The target is a STAS-like domain-containing protein from Lactococcus.

Target sequence: MIVELTFKKSLSALAGYSYGEDIYTQQVESKLSNMTVGDKIIIKIPGHIEYLASSFVQGFFSKLIEKIGFTGIEKYVDIESSNENITKENVISKLFEGTRN

Starting antibody Fv: VH: DVQLQESGPSLVKPSQTLSLTCSVTGDSKKFWGWSWIRKFPGNRLEYMGYVYYDGDTYYNPSLKSRISITRDTSKNQYYLDLNSVTTEDTATYYCANVAPHYWGQGTLVTVSA VL: DIVLTQSPATLSVTPGNSVSLSCRASQSVSNVLHWYQQKSHESPRLLIKYASRRASGIPSRFRGRGRGTRFRLSINSVETEDFGMYFCQQDLSDLPTFGGGTKLEIK

Backbone model:
Amino acid sequence: MIVELTFKKSLSALAGYSYGEDIYTQQVESKLSNMTVGDKIIIKIPGHIEYLASSFVQGFFSKLIEKIGFTGIEKYVDIESSNENITKENVISKLFEGTRN
Amino acid sequence: DVQLQESGPSLVKPSQTLSLTCSVTGDSKKFWGWSWIRKFPGNRLEYMGYVYYDGDTYYNPSLKSRISITRDTSKNQYYLDLNSVTTEDTATYYCANVAPHYWGQGTLVTVSA
Amino acid sequence: DIVLTQSPATLSVTPGNSVSLSCRASQSVSNVLHWYQQKSHESPRLLIKYASRRASGIPSRFRGRGRGTRFRLSINSVETEDFGMYFCQQDLSDLPTFGGGTKLEIK
């Protein structure tokens, strides 16, 4: 399943836990009800987005983690962008506040 | 908008298999994975394992020779089988989502001769 | 396994007073630490997720803080409905684990 996220063209950085939750609810949640068992969730982030703050990432994934768990994020989710700095590894690392220790 | 209900026997004899069912009603697609957790006398909680709707499982290593978690997605039911039980398996058994932030009511299972 | 150690085991308090409960992890769990309340004959109820975020419907008198290995749950002005067991839980590792609990009881 492919979900192409959309944002105002004037935004280049995404921040805010509540904003992340809202984007998930508005652009992802309803599409999951139609998903075939075993499908990957491919989240496409438009290339004009250059940065995702940890707060946004945590808010965006909060409901999905309740649905599929942290293990399910690794198992079912891929993240794609034409911006080379936006990768699955970089985005997923932001879920773990303070994990660099 | 989703309800989890455990069912099964309340009394099991040592050496038998404990079999429980988790029935999910309401928004059955709200969660993609289901877990079993038990609470022993004395309030210790133990995560037993999980199953995803595609059948993929994880078992607590302390249980993995005795535990099986399966599903029937057409019935929205998820099953726990725990083999070769002893009195030390007496606990309240809960089903939950995989996270596990949402829990059923729990069912007390006593293992006694 | 990541061991979570809660203290104190029992905490006696007069309603209206404030309390703080501790949870210590054997290794870093970042902020992936959750708090549950369990009253007699009920299932666990999620209070705080990710160390500091109240779950839906949880009163503001419950606050969580911490990261890494040291976490606290504060209850400001304890009410009579707050008595019961409190558990911390991590799910950063492949095996989620729970603390041994703190019993909050009336003094």

Every structure and every effect of a substitution we look at is a computer prediction, and none has been measured.

## Mutant 1: H:Y52F/L:S30P

We begin with H:Y52F/L:S30P, and predicted binding is unchanged. H: and L: mark the antibody's heavy and light chains, each numbered sequentially, and residues without a prefix are the target's.

In CDR-H2, H:Y52 hydrogen-bonds to the backbone of I68 and G72 and rests against I68, K75 and Y76. Phenylalanine gives up those bonds but lies against all four residues, so the ring may matter more than the hydroxyl. In CDR-L1, proline turns a glancing contact with F96 into packing. We keep the start as our working design.

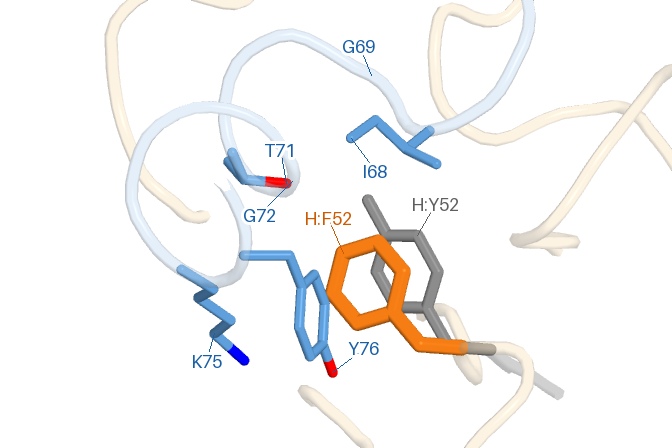
H:Y52F beside I68, G72, K75 and Y76, with the old side chain gray, the new one orange and the target's residues blue. Throughout, dashed lines are the polar contacts of just the one model drawn; the text counts only contacts that most of the models share.

## Mutant 2: H:F31Q/H:Y52G

H:F31Q/H:Y52G ranks far lower, and the complex can no longer be predicted with confidence. We lose two rings at once: H:F31 in CDR-H1, which lies against E66, and H:Y52, whose entire side chain goes. This mutant alone cannot tell us which loss matters.

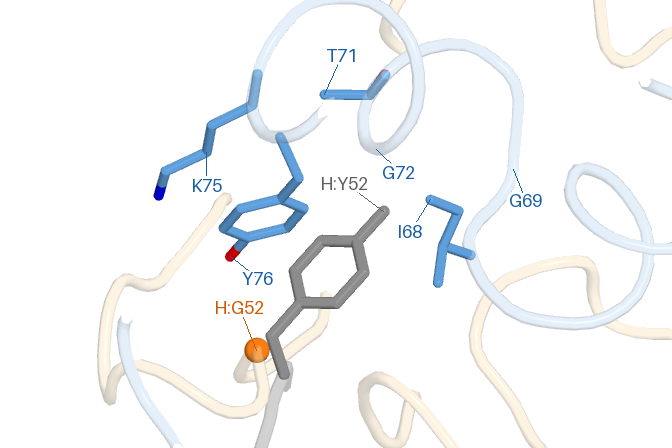
H:Y52G near I68, G72, K75 and Y76.

## Mutant 3: L:S30R

L:S30R leaves predicted binding about where it was. Serine only grazes F96 and E97, while the longer arginine settles against F96. Next door, L:N31 gains a hydrogen bond to the E97 backbone and touches G98, but the salt bridge from L:K49 to E66 disappears. Perhaps these changes cancel.

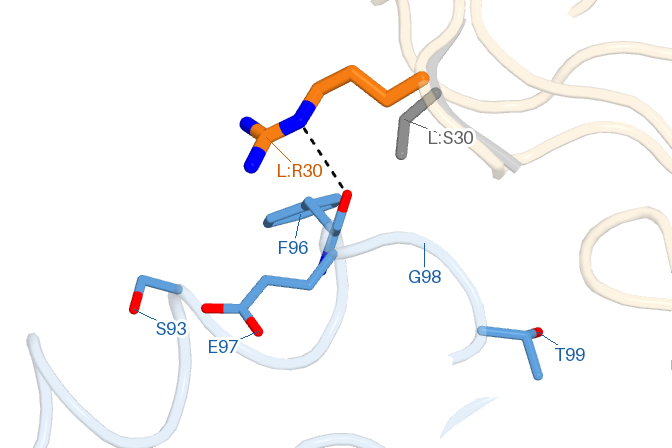
L:S30R alongside F96, E97 and G98.

## Mutant 4: H:F31I/H:V98T

H:F31I/H:V98T is predicted to impair binding severely. Isoleucine replaces the flat ring over E66 with a branched side chain, and threonine puts a hydroxyl where H:V98, in CDR-H3, makes a hydrophobic contact with I68. Either could be costly, but there is no reliable structure to inspect.

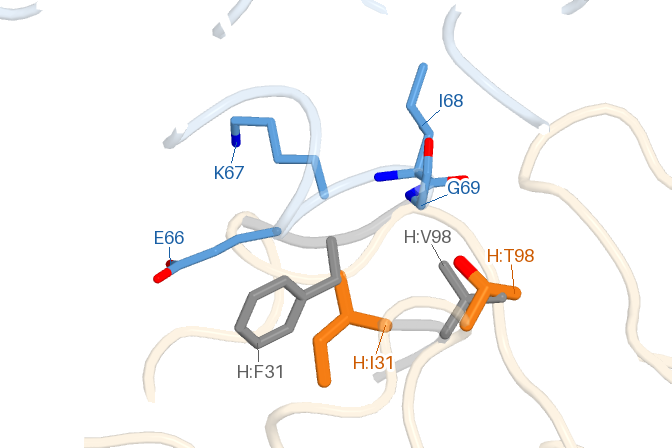
H:F31I/H:V98T by the stretch from E66 to G69.

## Mutant 5: L:Y50F

With L:Y50F, the prediction is essentially level. This CDR-L2 tyrosine leans on F70, whereas phenylalanine merely brushes I65 and L95, and the L:K49 salt bridge to E66 drops out again. Neither lost contact seems essential.

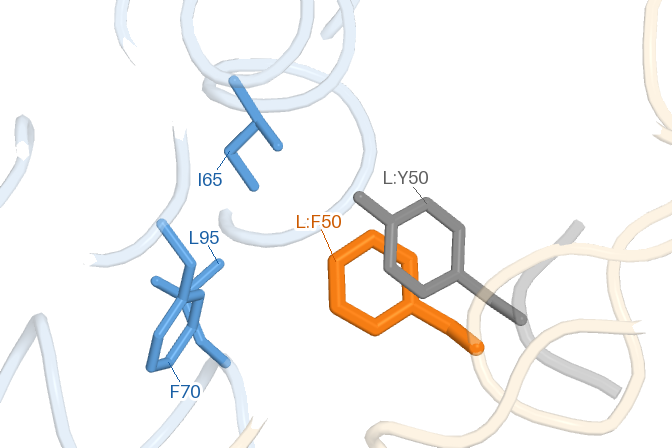
L:Y50F among I65, F70 and L95.

## Mutant 6: L:N31F/L:R53Q

Predicted binding is also unchanged for L:N31F/L:R53Q. L:N31 skims Q58, L95 and E97, and phenylalanine skims only E97, so its ring finds little to cover. In CDR-L2, glutamine gives up most of arginine's contact with Y17. L:Y50 and L:D91 also come away from F70, which suggests some slack on the light-chain side.

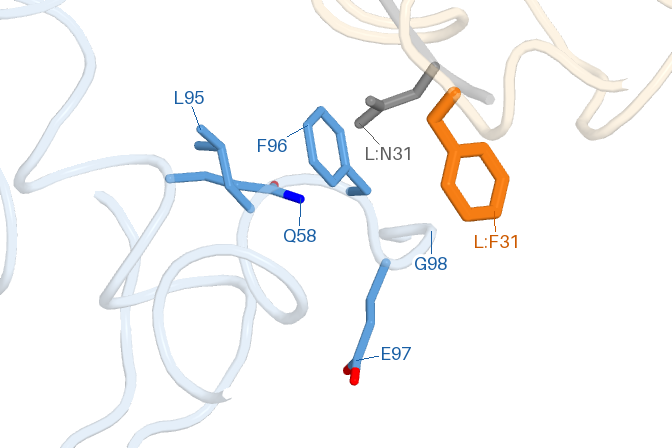
L:N31F near Q58, L95 and E97.

## Mutant 7: H:K30P/H:Y52V

H:K30P/H:Y52V comes out far behind in the prediction, with no dependable placement on the target. H:K30 makes a backbone hydrogen bond to K67, and proline, which is rigid and lacks an amide hydrogen, could disturb that part of CDR-H1. Valine is probably too short to span I68, K75 and Y76 as H:Y52 does. We cannot separate the two effects.

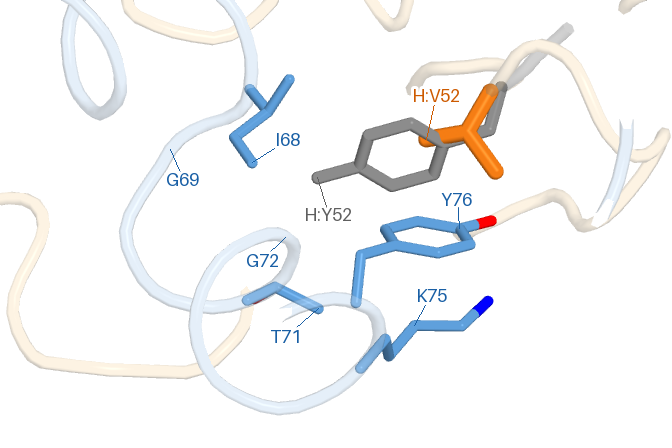
H:Y52V facing I68, G72, K75 and Y76.

## Mutant 8: H:Y52R

H:Y52R on its own sharply reduces predicted binding and leaves the binding mode uncertain. Arginine has plenty of length, but it brings a flexible, positively charged side chain to where the ring lies between I68, Y76 and the likewise positive K75. The site appears to prefer a neutral aromatic.

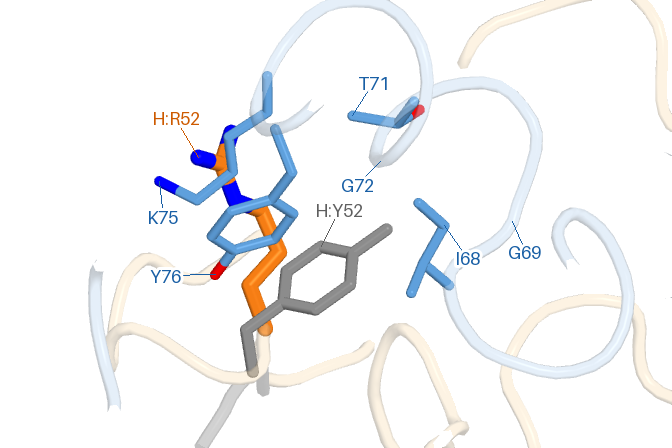
H:Y52R overlaid on the earlier design's pose, near I68, G72, K75 and Y76.

## Mutant 9: H:W32D/H:G33W

H:W32D/H:G33W ranks much lower, and no convincing complex emerges. H:W32 covers M35, I41, K67, I68 and Y76, and its backbone bonds to that of K67. A small, charged aspartate is a poor match for that largely hydrophobic patch. Meanwhile, a tryptophan may crowd the spot where H:G33 just reaches K67. Either substitution could be responsible.

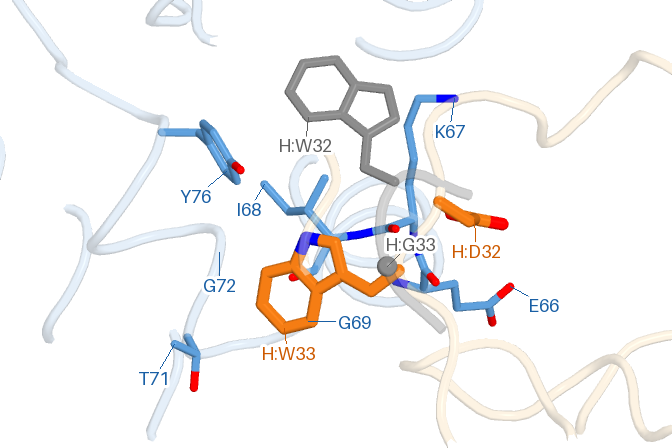
H:W32D/H:G33W overlaid on the earlier design's pose, beside K67, I68 and Y76.

## Mutant 10: H:F31Q

Taken alone, H:F31Q is predicted to impair binding greatly, again without a trustworthy structure. So this substitution is enough to account for mutant 2. The ring's contact with E66 seems too modest to explain so large a loss; it may also shape CDR-H1 for its backbone bonds to K67.

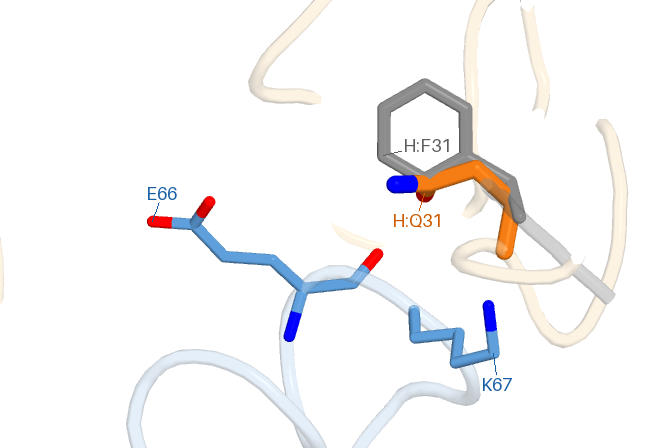
H:F31Q overlaid on the earlier design's pose, next to E66 and K67.

## Mutant 11: H:Y53W/L:N31H

With H:Y53W/L:N31H, predicted binding is improved. In CDR-H2, tryptophan keeps tyrosine's contact with V37 but loses its hydrogen bond to the G38 backbone. On the light chain, histidine goes well beyond asparagine's faint contacts, bonding to the backbone of L95 and E97 and lying against F96. A ring that can also hydrogen-bond plausibly suits this helix end, though we cannot divide the credit. Both substitutions enter the working design.

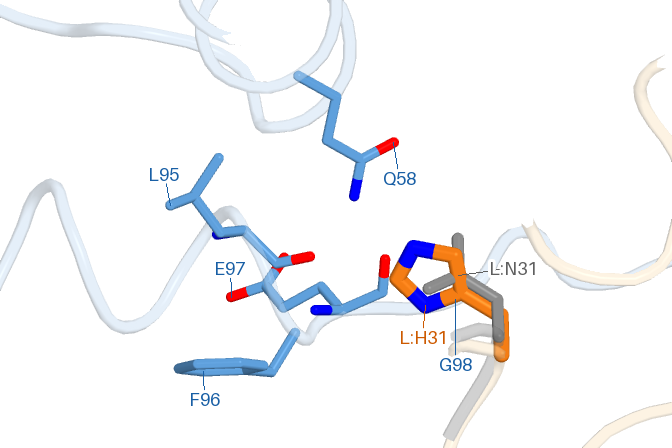
L:N31H beside L95, F96 and E97.

## Mutant 12: H:Y50L/H:Y52F

H:Y50L/H:Y52F ranks about even with the new working design. In CDR-H2, leucine nearly loses the contact H:Y50 makes with T71. H:F52 picks up T71 and retains I68, G72, K75 and Y76, without tyrosine's two hydrogen bonds. As in mutant 1, the ring seems sufficient. We carry neither substitution forward.

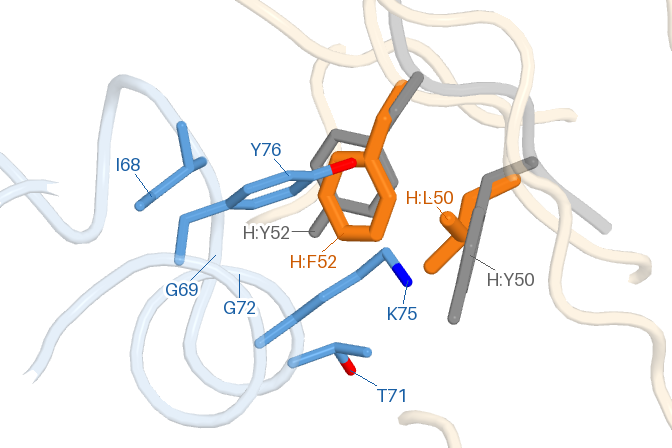
H:Y50L/H:Y52F around I68, T71, G72, K75 and Y76.

## Mutant 13: H:Y52H/H:D54V

H:Y52H/H:D54V comes out behind in the prediction. The smaller, more polar H:H52 keeps the hydrogen bond to I68 and touches T71 and Y76, but loses the bond to G72 and the packing against I68, G72 and K75. H:V54 touches V37 and Y76 but cannot make aspartate's hydrogen bond to Y76, although H:D56 now supplies one. Either substitution may contribute to the drop.

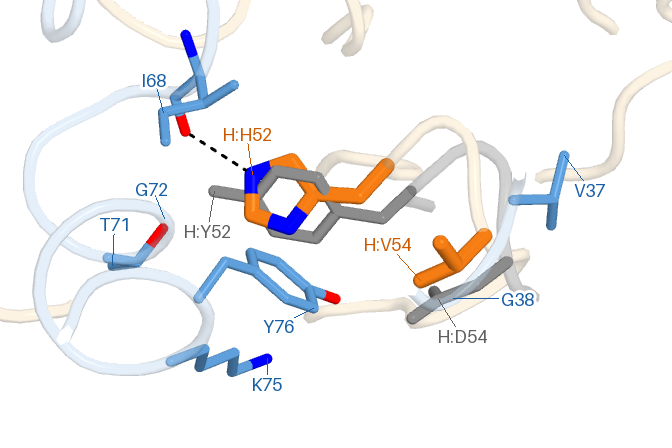
H:Y52H/H:D54V near V37, I68, T71 and Y76.

## Mutant 14: H:H101Y

H:H101Y is predicted to improve binding. In CDR-H3, histidine touches and hydrogen-bonds to E66. Tyrosine gives up that bond, but stays against E66 and reaches I65, while its neighbour H:Y102 now touches E66 and bonds to it. Elsewhere, H:W53 gains Y76 and L:S30 loses a bond to the F96 backbone. The likely benefit is broader coverage of the helix with E66 still paired. This substitution joins the working design.

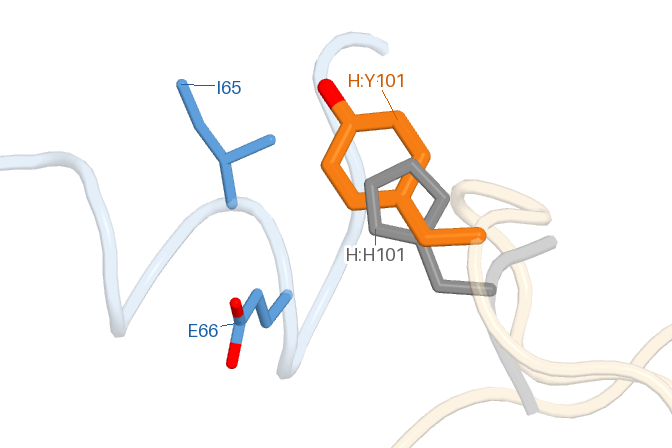
H:H101Y next to I65 and E66.

## Mutant 15: L:S30K/L:D91N

L:S30K/L:D91N ranks higher than the working design. Serine has no consistent contact at this point, while lysine lies against F96. In CDR-L3, aspartate barely reaches F70 and T71, while neutral asparagine settles against F70, perhaps because it is easier to bury. L:H31 also gains a backbone-to-backbone bond with F96 and contacts with E97 and G98.

Proline and arginine at L:30 reached F96 earlier with no predicted gain, so that contact alone is an unlikely explanation. We keep the pair.

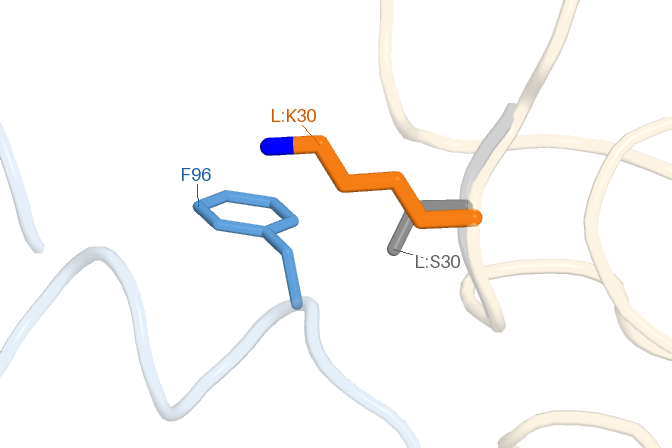
L:S30K beside F96, with the old binder overlaid on the new pose.

## Mutant 16: L:H31N/L:R53Y

For L:H31N/L:R53Y, predicted binding is reduced. Returning to asparagine keeps the G98 contact and makes a hydrogen bond to the E97 backbone, but loses the backbone bond with F96 and the packing against E97. L:Y53 rests on Y17 just as arginine does. The contacts point toward L:31, consistent with mutant 11, but neither mutant isolates it. The working design stands.

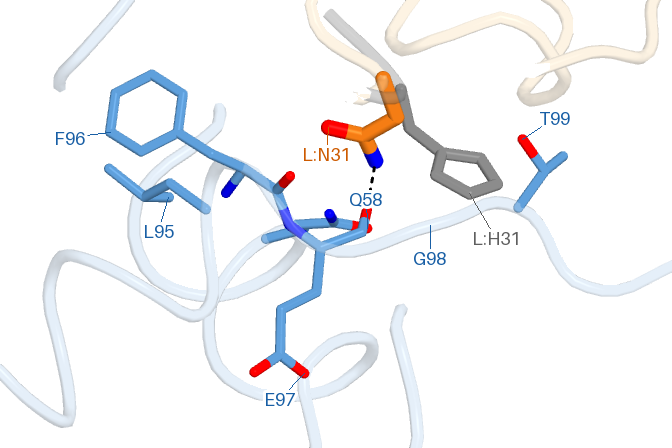
L:H31N near F96, E97 and G98.

## What the target asks for

Our best design is mutant 15, which carries H:Y53W/H:H101Y/L:S30K/L:N31H/L:D91N. It ranks far above the start, and its interface is predicted with confidence.

Final sequence: VH: DVQLQESGPSLVKPSQTLSLTCSVTGDSKKFWGWSWIRKFPGNRLEYMGYVYWDGDTYYNPSLKSRISITRDTSKNQYYLDLNSVTTEDTATYYCANVAPYYWGQGTLVTVSA VL: DIVLTQSPATLSVTPGNSVSLSCRASQSVKHVLHWYQQKSHESPRLLIKYASRRASGIPSRFRGRGRGTRFRLSINSVETEDFGMYFCQQNLSDLPTFGGGTKLEIK

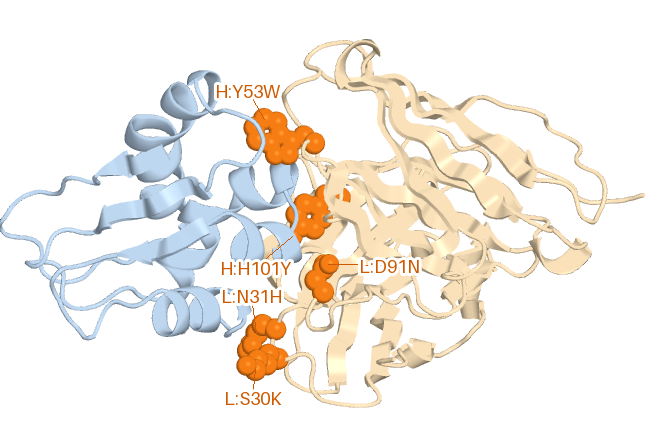
The whole final complex, with the target pale blue, the binder pale orange and the side chains that differ from the start as orange spheres.

The predictions favor a heavy chain that grips the target from I65 to Y76. CDR-H1 makes backbone bonds to K67, with phenylalanine at H:31 against E66 and tryptophan at H:32 over L32, M35 and I68. H:52 wants a neutral aromatic ring, tyrosine or phenylalanine. Nearby, the best design has H:W53 on V37 and aspartates at H:54 and H:56 pairing with Y76 and K75. Tyrosine at H:101, which reaches I65, is the one substitution that gives a predicted gain by itself.

The light chain is more forgiving and mainly covers F70 and F96. Here the predictions favor histidine at L:31 along the F96 to G98 backbone, lysine at L:30 against F96, and neutral asparagine at L:91 against F70, although each arrives with a partner substitution.

They argue against glutamine at H:31 and arginine at H:52. More broadly, every mutant that removes the aromatic ring from H:31, H:32 or H:52 falls far behind in the prediction, so preserve those three and look for gains around them.